# Editing a minibinder against a Pseudonocardia cupin

The target is a mannose-6-phosphate isomerase-like protein (cupin superfamily) from Pseudonocardia.

Target sequence: MSELPDRSYVLDQHMRITVLTRGGETDGRHDLVRGFAGPGMATALHAHSRYEERLFMLDGELTVWAGEERVVLGPGDFYTIRRNVPHMLQAGPSGADTLNISSPAAFAELVERTATPARLAGPETALDLDLFMRVTAELGDTVLGPPGTTPGSLGPGAADAIHAARPPVPGPHA

Starting binder: MSKLAEKIDPKILKKYLKAYKENSDLEKNGPKGGSQEELDKAQERLDDAGQEVLEAIEKLGENPESVDVDLFAVIFFQ

The two are predicted to dock like this:
Amino acid sequence: MSELPDRSYVLDQHMRITVLTRGGETDGRHDLVRGFAGPGMATALHAHSRYEERLFMLDGELTVWAGEERVVLGPGDFYTIRRNVPHMLQAGPSGADTLNISSPAAFAELVERTATPARLAGPETALDLDLFMRVTAELGDTVLGPPGTTPGSLGPGAADAIHAARPPVPGPHA
Amino acid sequence: MSKLAEKIDPKILKKYLKAYKENSDLEKNGPKGGSQEELDKAQERLDDAGQEVLEAIEKLGENPESVDVDLFAVIFFQ
Repeated sequence: MSELPDRSYVLDQHMRITVLTRGGETDGRHDLVRGFAGPGMATALHAHSRYEERLFMLDGELTVWAGEERVVLGPGDFYTIRRNVPHMLQAGPSGADTLNISSPAAFAELVERTATPARLAGPETALDLDLFMRVTAELGDTVLGPPGTTPGSLGPGAADAIHAARPPVPGPHA
Repeated sequence: MSKLAEKIDPKILKKYLKAYKENSDLEKNGPKGGSQEELDKAQERLDDAGQEVLEAIEKLGENPESVDVDLFAVIFFQ
């Protein structure tokens, strides 16, 4: 009998993620995670160069700052964050319980390589930021500002400069 | 990571951490945490403080685009 692997992870005391579908299970076409962010938790301001992120709200409230949009998502709401769009996500007073789809697969790999398996987590569990940032860079993610900052904090030229200055993405073998 | 945080003016970092906590506390409390005007001003302060941190990191490097924003984020999760 084979044992099923543990698929629940803690990034820190404020964010728990369960990997429901790994990229390997879809030949890289997408992955799927369920995430819970604790009340008031805010992500860094960041962008994904290689994948889109699709959010479906299960419970709670999530404010999405994406490009020039600000939208508050509640249960049943859906939002797509396109590639290269700067965004920040912040949970409301009851937290946010979401399904998150990366297309193509990316985010589940970040979680599995960097977060603490839930069975090993404790009160002092903290994200290994060095490893997290290295893996985000490998996946083509760019952090544009510290947690809680919005795309409005970027000057009109900052987003353009980021796109213009990025080297060509090294292709797979052509 | 913590090495970069040690090079940044601690007054700038403290201002950002205070603004982050104020924003987070208002958001945690929902409607009772503050009016929309209070939330908007807290967000404005957080954006401004975050920009000051970014500018401080740029002063440590020669080119703002060459300062890895990923490394910047590392200093705040320590």

All structures and outcomes here are computed predictions, and none has been tested experimentally.

## 1. E27D/Q43L

Binder E27, on helix 2, rests against target Q90. Binder Q43, on helix 3, contacts target W65 and T150 and hydrogen-bonds to the G148 backbone.

The variant ranks far worse than the starting design, which remains the parent sequence. It cannot be placed reliably on the target. Leucine cannot form glutamine's side-chain hydrogen bond and aspartate has less reach than glutamate, so either edit could be responsible.

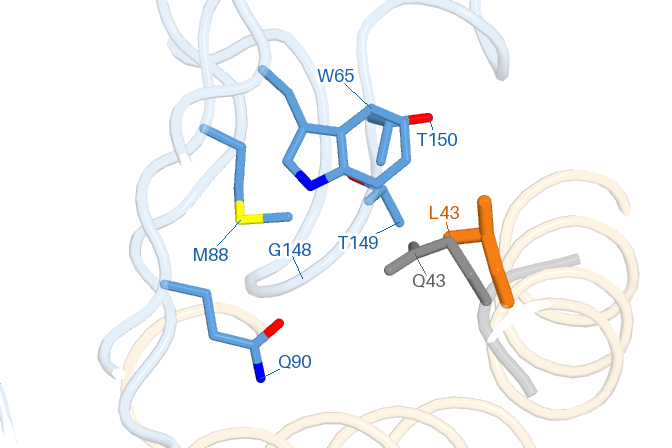
Q43L overlaid on the parent pose, with the old side chain gray, the new one orange, and target residues including W65, G148 and T150 blue. The close-ups each come from a single predicted structure, whose polar contacts are dashed; the text goes by what most predictions agree on, which may be fewer bonds.

## 2. D47E/F72Y

Binder D47, on helix 3, hydrogen-bonds to both the backbone and side chain of target T150 and touches S153. Binder F72, on helix 4, has no consistent partner.

This pair is predicted to bind much worse. No dependable pose emerges. The extra methylene of glutamate may push the carboxylate out of register with T150, though the two edits are not separated here.

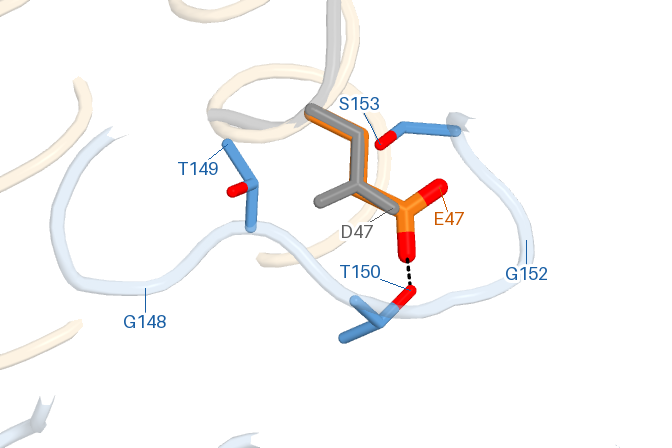
D47E beside target T149, T150 and S153.

## 3. S24N/F76Y

Binder S24, on helix 2, hydrogen-bonds to the backbone of target G40, while binder F76, on helix 4, only grazes target L129.

The variant is inferior by the score. N24 keeps the bond and lies against G40, and Y76 meets target P147. These added contacts do not explain the decline.

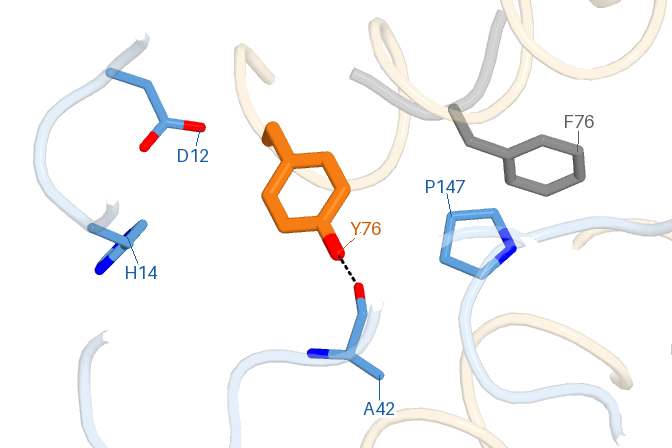
F76Y near target H14, A42 and P147, with the parent overlaid on the new pose.

## 4. D68G/F72Y

Both edits fall on binder helix 4, where neither D68 nor F72 holds a steady contact with the target.

The modelled interface improves, and D68G/F72Y joins the parent sequence. The binder shifts, setting Y72 against target M41 and P147, while G68 skims target A44, V143, G145 and P147. Binder E65, V69 and F76 gain contacts with target T142, L129 and H14, respectively. Removing a charged side chain may let the helix approach this largely nonpolar surface, with tyrosine supplying a broad packing face. Neither edit can be credited alone.

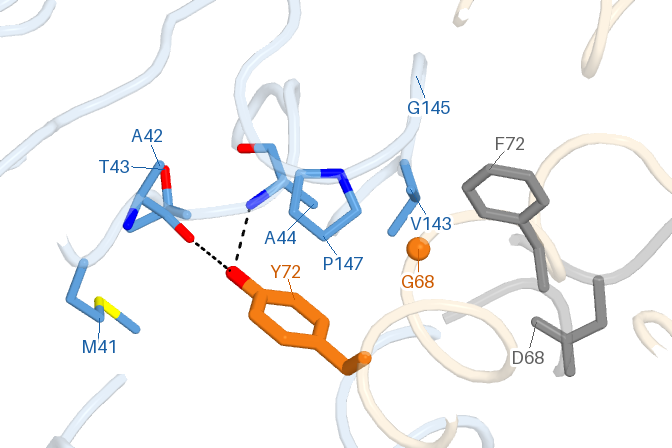
D68G/F72Y near target M41, V143 and P147, with the earlier binder overlaid on the new pose.

## 5. D47G/L54M

On binder helix 3, D47 holds its hydrogen bonds to target T150, and L54 lies against target G145 and P146.

These edits are expected to hurt considerably. M54 keeps leucine's partners, but G47 loses T150 and only brushes target S153. The missing hydrogen bonds are the likelier cause, and glycine may also loosen the helix here.

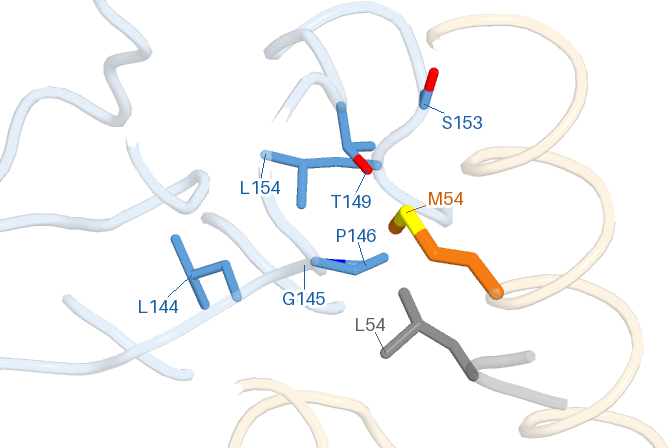
L54M beside target L144, G145 and P146.

## 6. L46I/Y72L

Binder L46, on helix 3, covers target G148, and binder Y72 spans target M41 and P147.

The modelled interface deteriorates sharply. I46 still meets G148, but the pose shifts and L72 sits against target F132, M133 and V143. Binder L71 and F76 gain contacts, while L54 and E65 give some up. Losing the tyrosine bridge may be costly, as may placing a β-branched isoleucine in a helix.

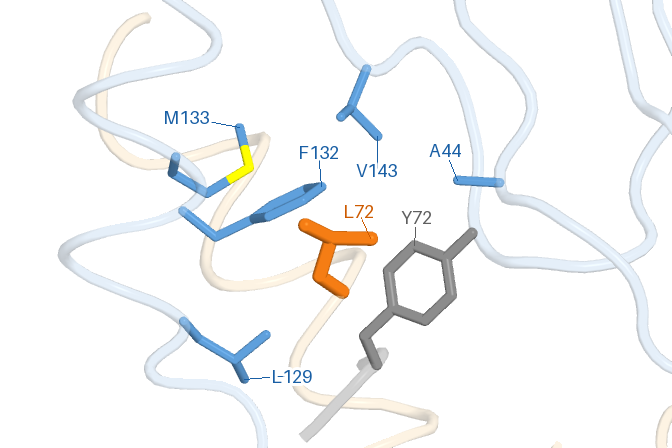
Y72L near target F132, M133 and V143, with the parent overlaid on the new pose.

## 7. Y72F/F76L

Binder Y72 contacts target M41 and P147. One turn along, binder F76 contacts target H14 and M41.

The variant ranks worse than the parent sequence. F72 moves to target A44, F132, M133 and V143, and L76 to L129. Binder E65 and V69 lose target T142 and L129, respectively. Like leucine, phenylalanine at 72 leaves M41 and P147, suggesting that the tyrosine hydroxyl helps position helix 4, although F76L may contribute.

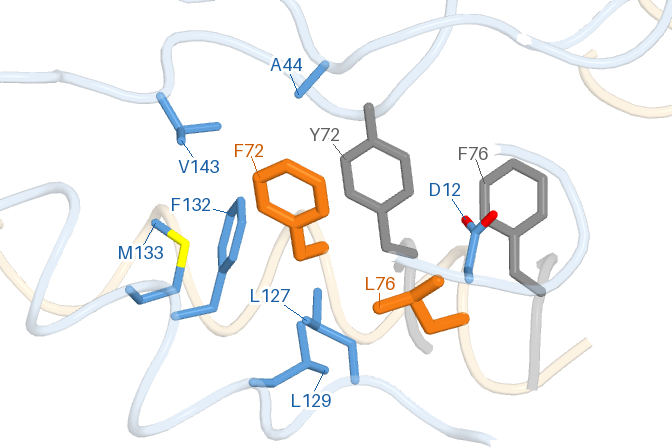
Y72F/F76L with target A44, L129, F132, M133 and V143.

## 8. K28M/N29L

On binder helix 2, K28 leans on target P39 and N29 makes glancing contact with target P93.

Predicted binding is far worse. The model finds no convincing placement, so there are no new contacts to interpret. These positions may be partly exposed to water, which would suit polar side chains better than hydrophobic ones.

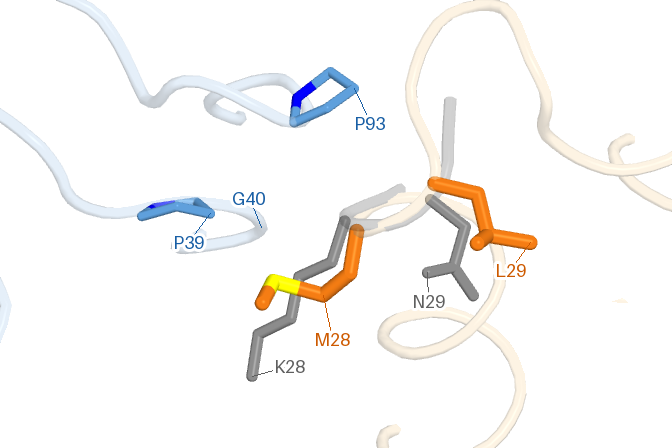
K28M/N29L overlaid on the parent pose beside target P39, G40 and P93.

## 9. N23A/S24H

Binder N23 and S24, neighbours on helix 2, hydrogen-bond to target Q90 and the G40 backbone, respectively.

By the score, this variant is greatly inferior. A23 has no lasting contact, and H24 touches G40 without bonding to it. Farther away, binder Q43 loses target W65 and binder V69 loses target L129. The original polar pair probably helps align the whole binder.

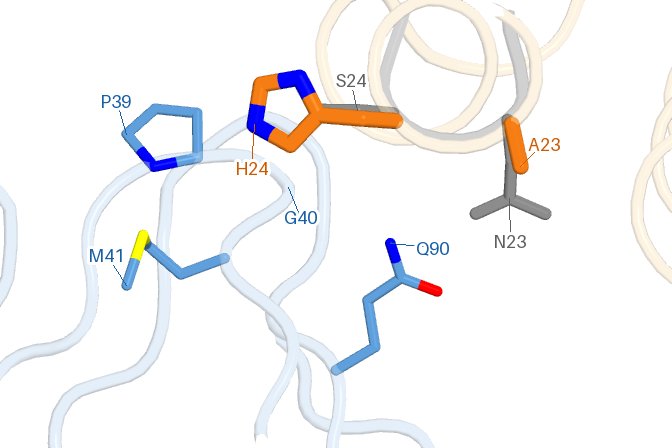
N23A/S24H with target P39, G40, M41 and Q90.

## 10. Y16V/E65I

Binder Y16, on helix 2, lies on target P146 and hydrogen-bonds to the P147 backbone. Binder E65, on helix 4, contacts target T142 and V143.

The pair ranks much worse, and its position on the target is uncertain. Valine offers neither a ring to set against proline nor a hydroxyl for the backbone, a plausible cause that cannot be separated from E65I.

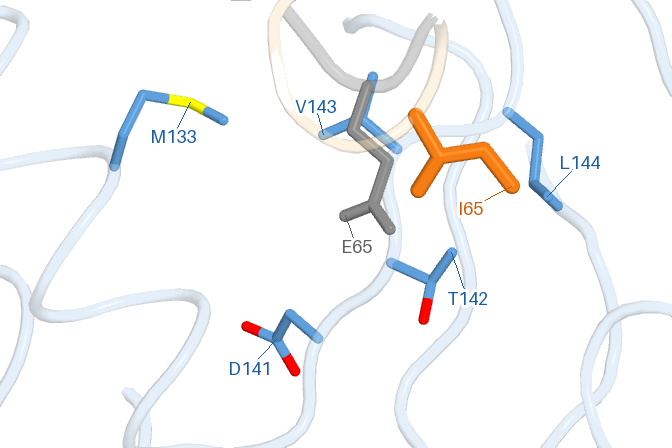
E65I overlaid on the parent pose near target T142, V143 and L144.

## 11. K28R/E65Y

Binder K28 touches target P39, and binder E65 touches target T142 and V143.

The ranking is essentially unchanged, so the parent sequence stays. R28 keeps P39 and adds a hydrogen bond to its backbone, while Y65 reaches target L144, G157, A158 and A161. Binder L71 and Y72 gain contacts, but L54 loses target G145 and P146, and F76 loses target H14. Gains and losses may cancel.

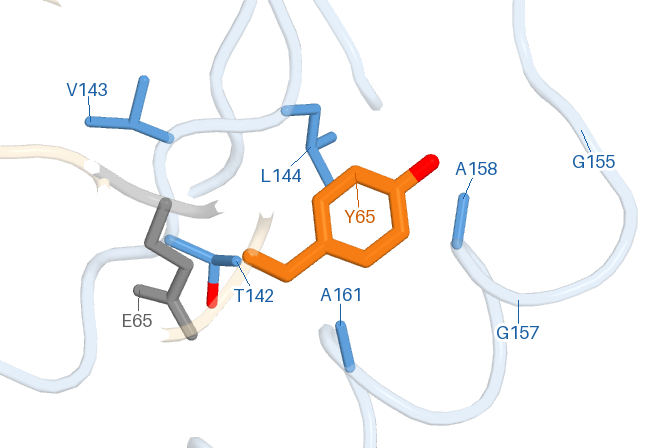
E65Y with target L144, G157, A158 and A161.

## 12. Y16I/D47Y

Both binder residues hydrogen-bond to the same target loop, Y16 at P147 and D47 at T150.

The variant is predicted to bind far worse. No trustworthy pose results. Isoleucine removes the hydroxyl at 16, and tyrosine is probably too bulky to reproduce aspartate's bonding at 47, so the loop may be released at both points.

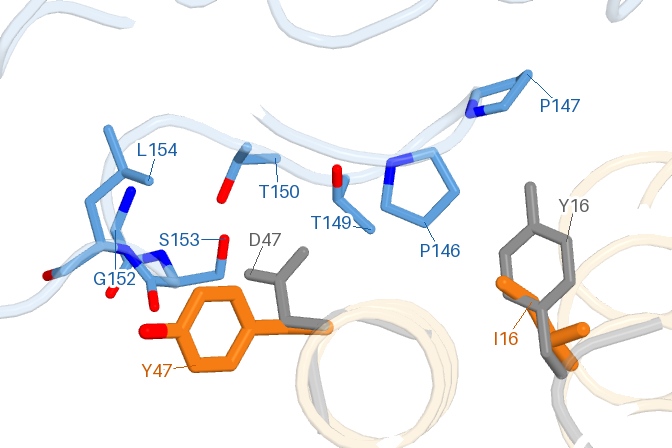
Y16I/D47Y overlaid on the parent pose beside target P146, P147, T150 and S153.

## 13. D47T/V67Q

Binder D47 bonds to target T150, while binder V67, on helix 4, sits against target G145 and P146.

Together the edits are expected to hurt badly, and the binding geometry is unresolved. Threonine is polar but lacks the carboxylate's two acceptor oxygens, which may matter at T150. Glutamine could also fit poorly where a compact nonpolar valine sits.

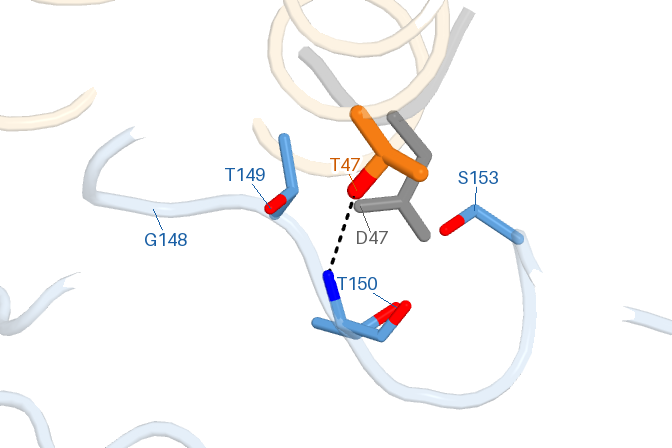
D47T beside target G148, T149, T150 and S153.

## 14. E27H/F77K

Binder E27 rests on target Q90. Binder F77, in the terminal loop, contacts target D12, A126 and L127 in the current pose.

This variant is superior by the score and becomes the parent sequence. H27 keeps the Q90 contact and adds a hydrogen bond to it, and binder Y20 gains target A42. K77 has no regular partner. Histidine, able to donate or accept a hydrogen bond, plausibly suits the glutamine amide, but F77K may share the credit.

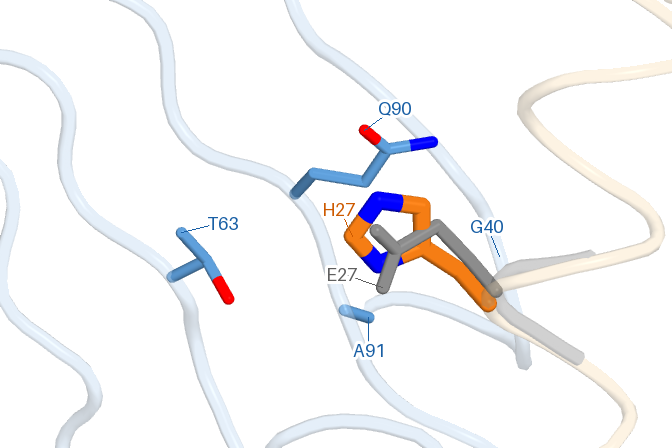
E27H with target G40, T63, Q90 and A91.

## 15. Q36E/D70Q

Binder Q36, on helix 3, just reaches target R70, and binder D70, on helix 4, grazes target L129.

Predicted binding stays about level, and neither edit is kept. E36 forms a salt bridge with target R70, binder Q70 lightly touches target L129 and M133, and binder Y20 loses its packing against target A42. A peripheral salt bridge may gain little because water already solvates both charges.

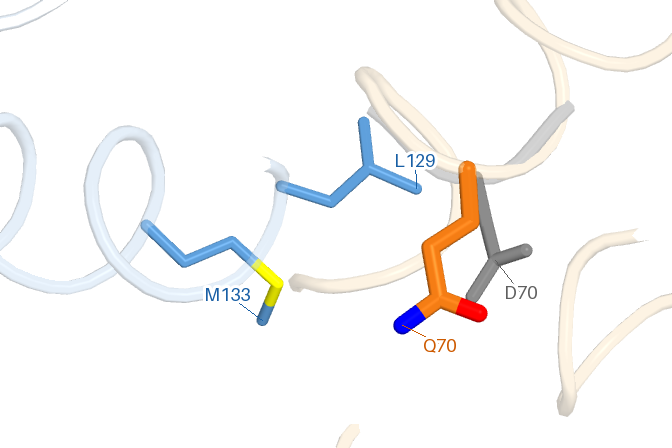
D70Q beside target L129 and M133.

## 16. Y16F/Q43N

Binder Y16 and Q43 hydrogen-bond to the target backbone at P147 and G148, respectively. Y16 also contacts target P146, and Q43 target W65 and T150.

The variant ranks far worse, with no reliable pose. Phenylalanine keeps the ring but drops the hydroxyl, and asparagine keeps the amide but shortens its reach. At least one of these backbone bonds therefore seems important.

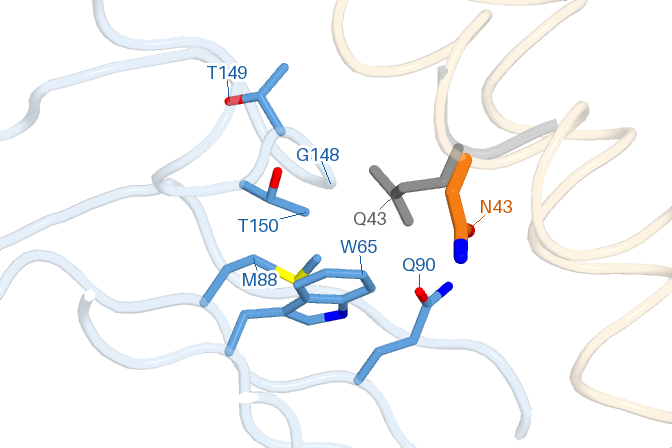
Q43N overlaid on the parent pose near target W65, G148 and T150.

## The best design and what the predictions favor

The best design carries E27H/D68G/F72Y/F77K. It ranks far better than the start, and its interface is confidently predicted.

Final binder: MSKLAEKIDPKILKKYLKAYKENSDLHKNGPKGGSQEELDKAQERLDDAGQEVLEAIEKLGENPESVGVDLYAVIFKQ

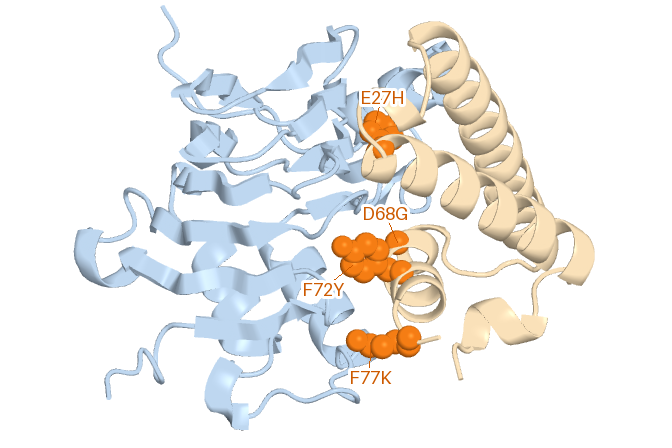
The final complex, with the target pale blue, the binder pale orange and side chains that differ from the start as orange spheres.

The predictions favor precise hydrogen bonding to the target loop from P146 to T150: tyrosine at binder position 16, glutamine at 43 and aspartate at 47. Every variant altering one of these ranks far worse, although each carries two edits. Binder Y20, L46, L54, V67 and I75 pack around the same stretch.

On binder helix 2, the favored side chains are polar: N23 and H27 for target Q90, a small S24 for the G40 backbone, and lysine or arginine at 28 beside P39.

On binder helix 4, the predictions favor G68 together with Y72, which bridges target M41 and P147. Nonpolar V69 meets target L129, F132 and M133, and aromatic F76 meets target H14 and M41. Binder positions 36, 65, 70 and 77 appear more tolerant.

The edits to avoid are those that remove or reposition the hydrogen-bonding groups at 16, 43 and 47, even conservatively, along with bulkier residues at 24, a hydrophobic pair at 28 and 29, and leucine or phenylalanine in place of Y72.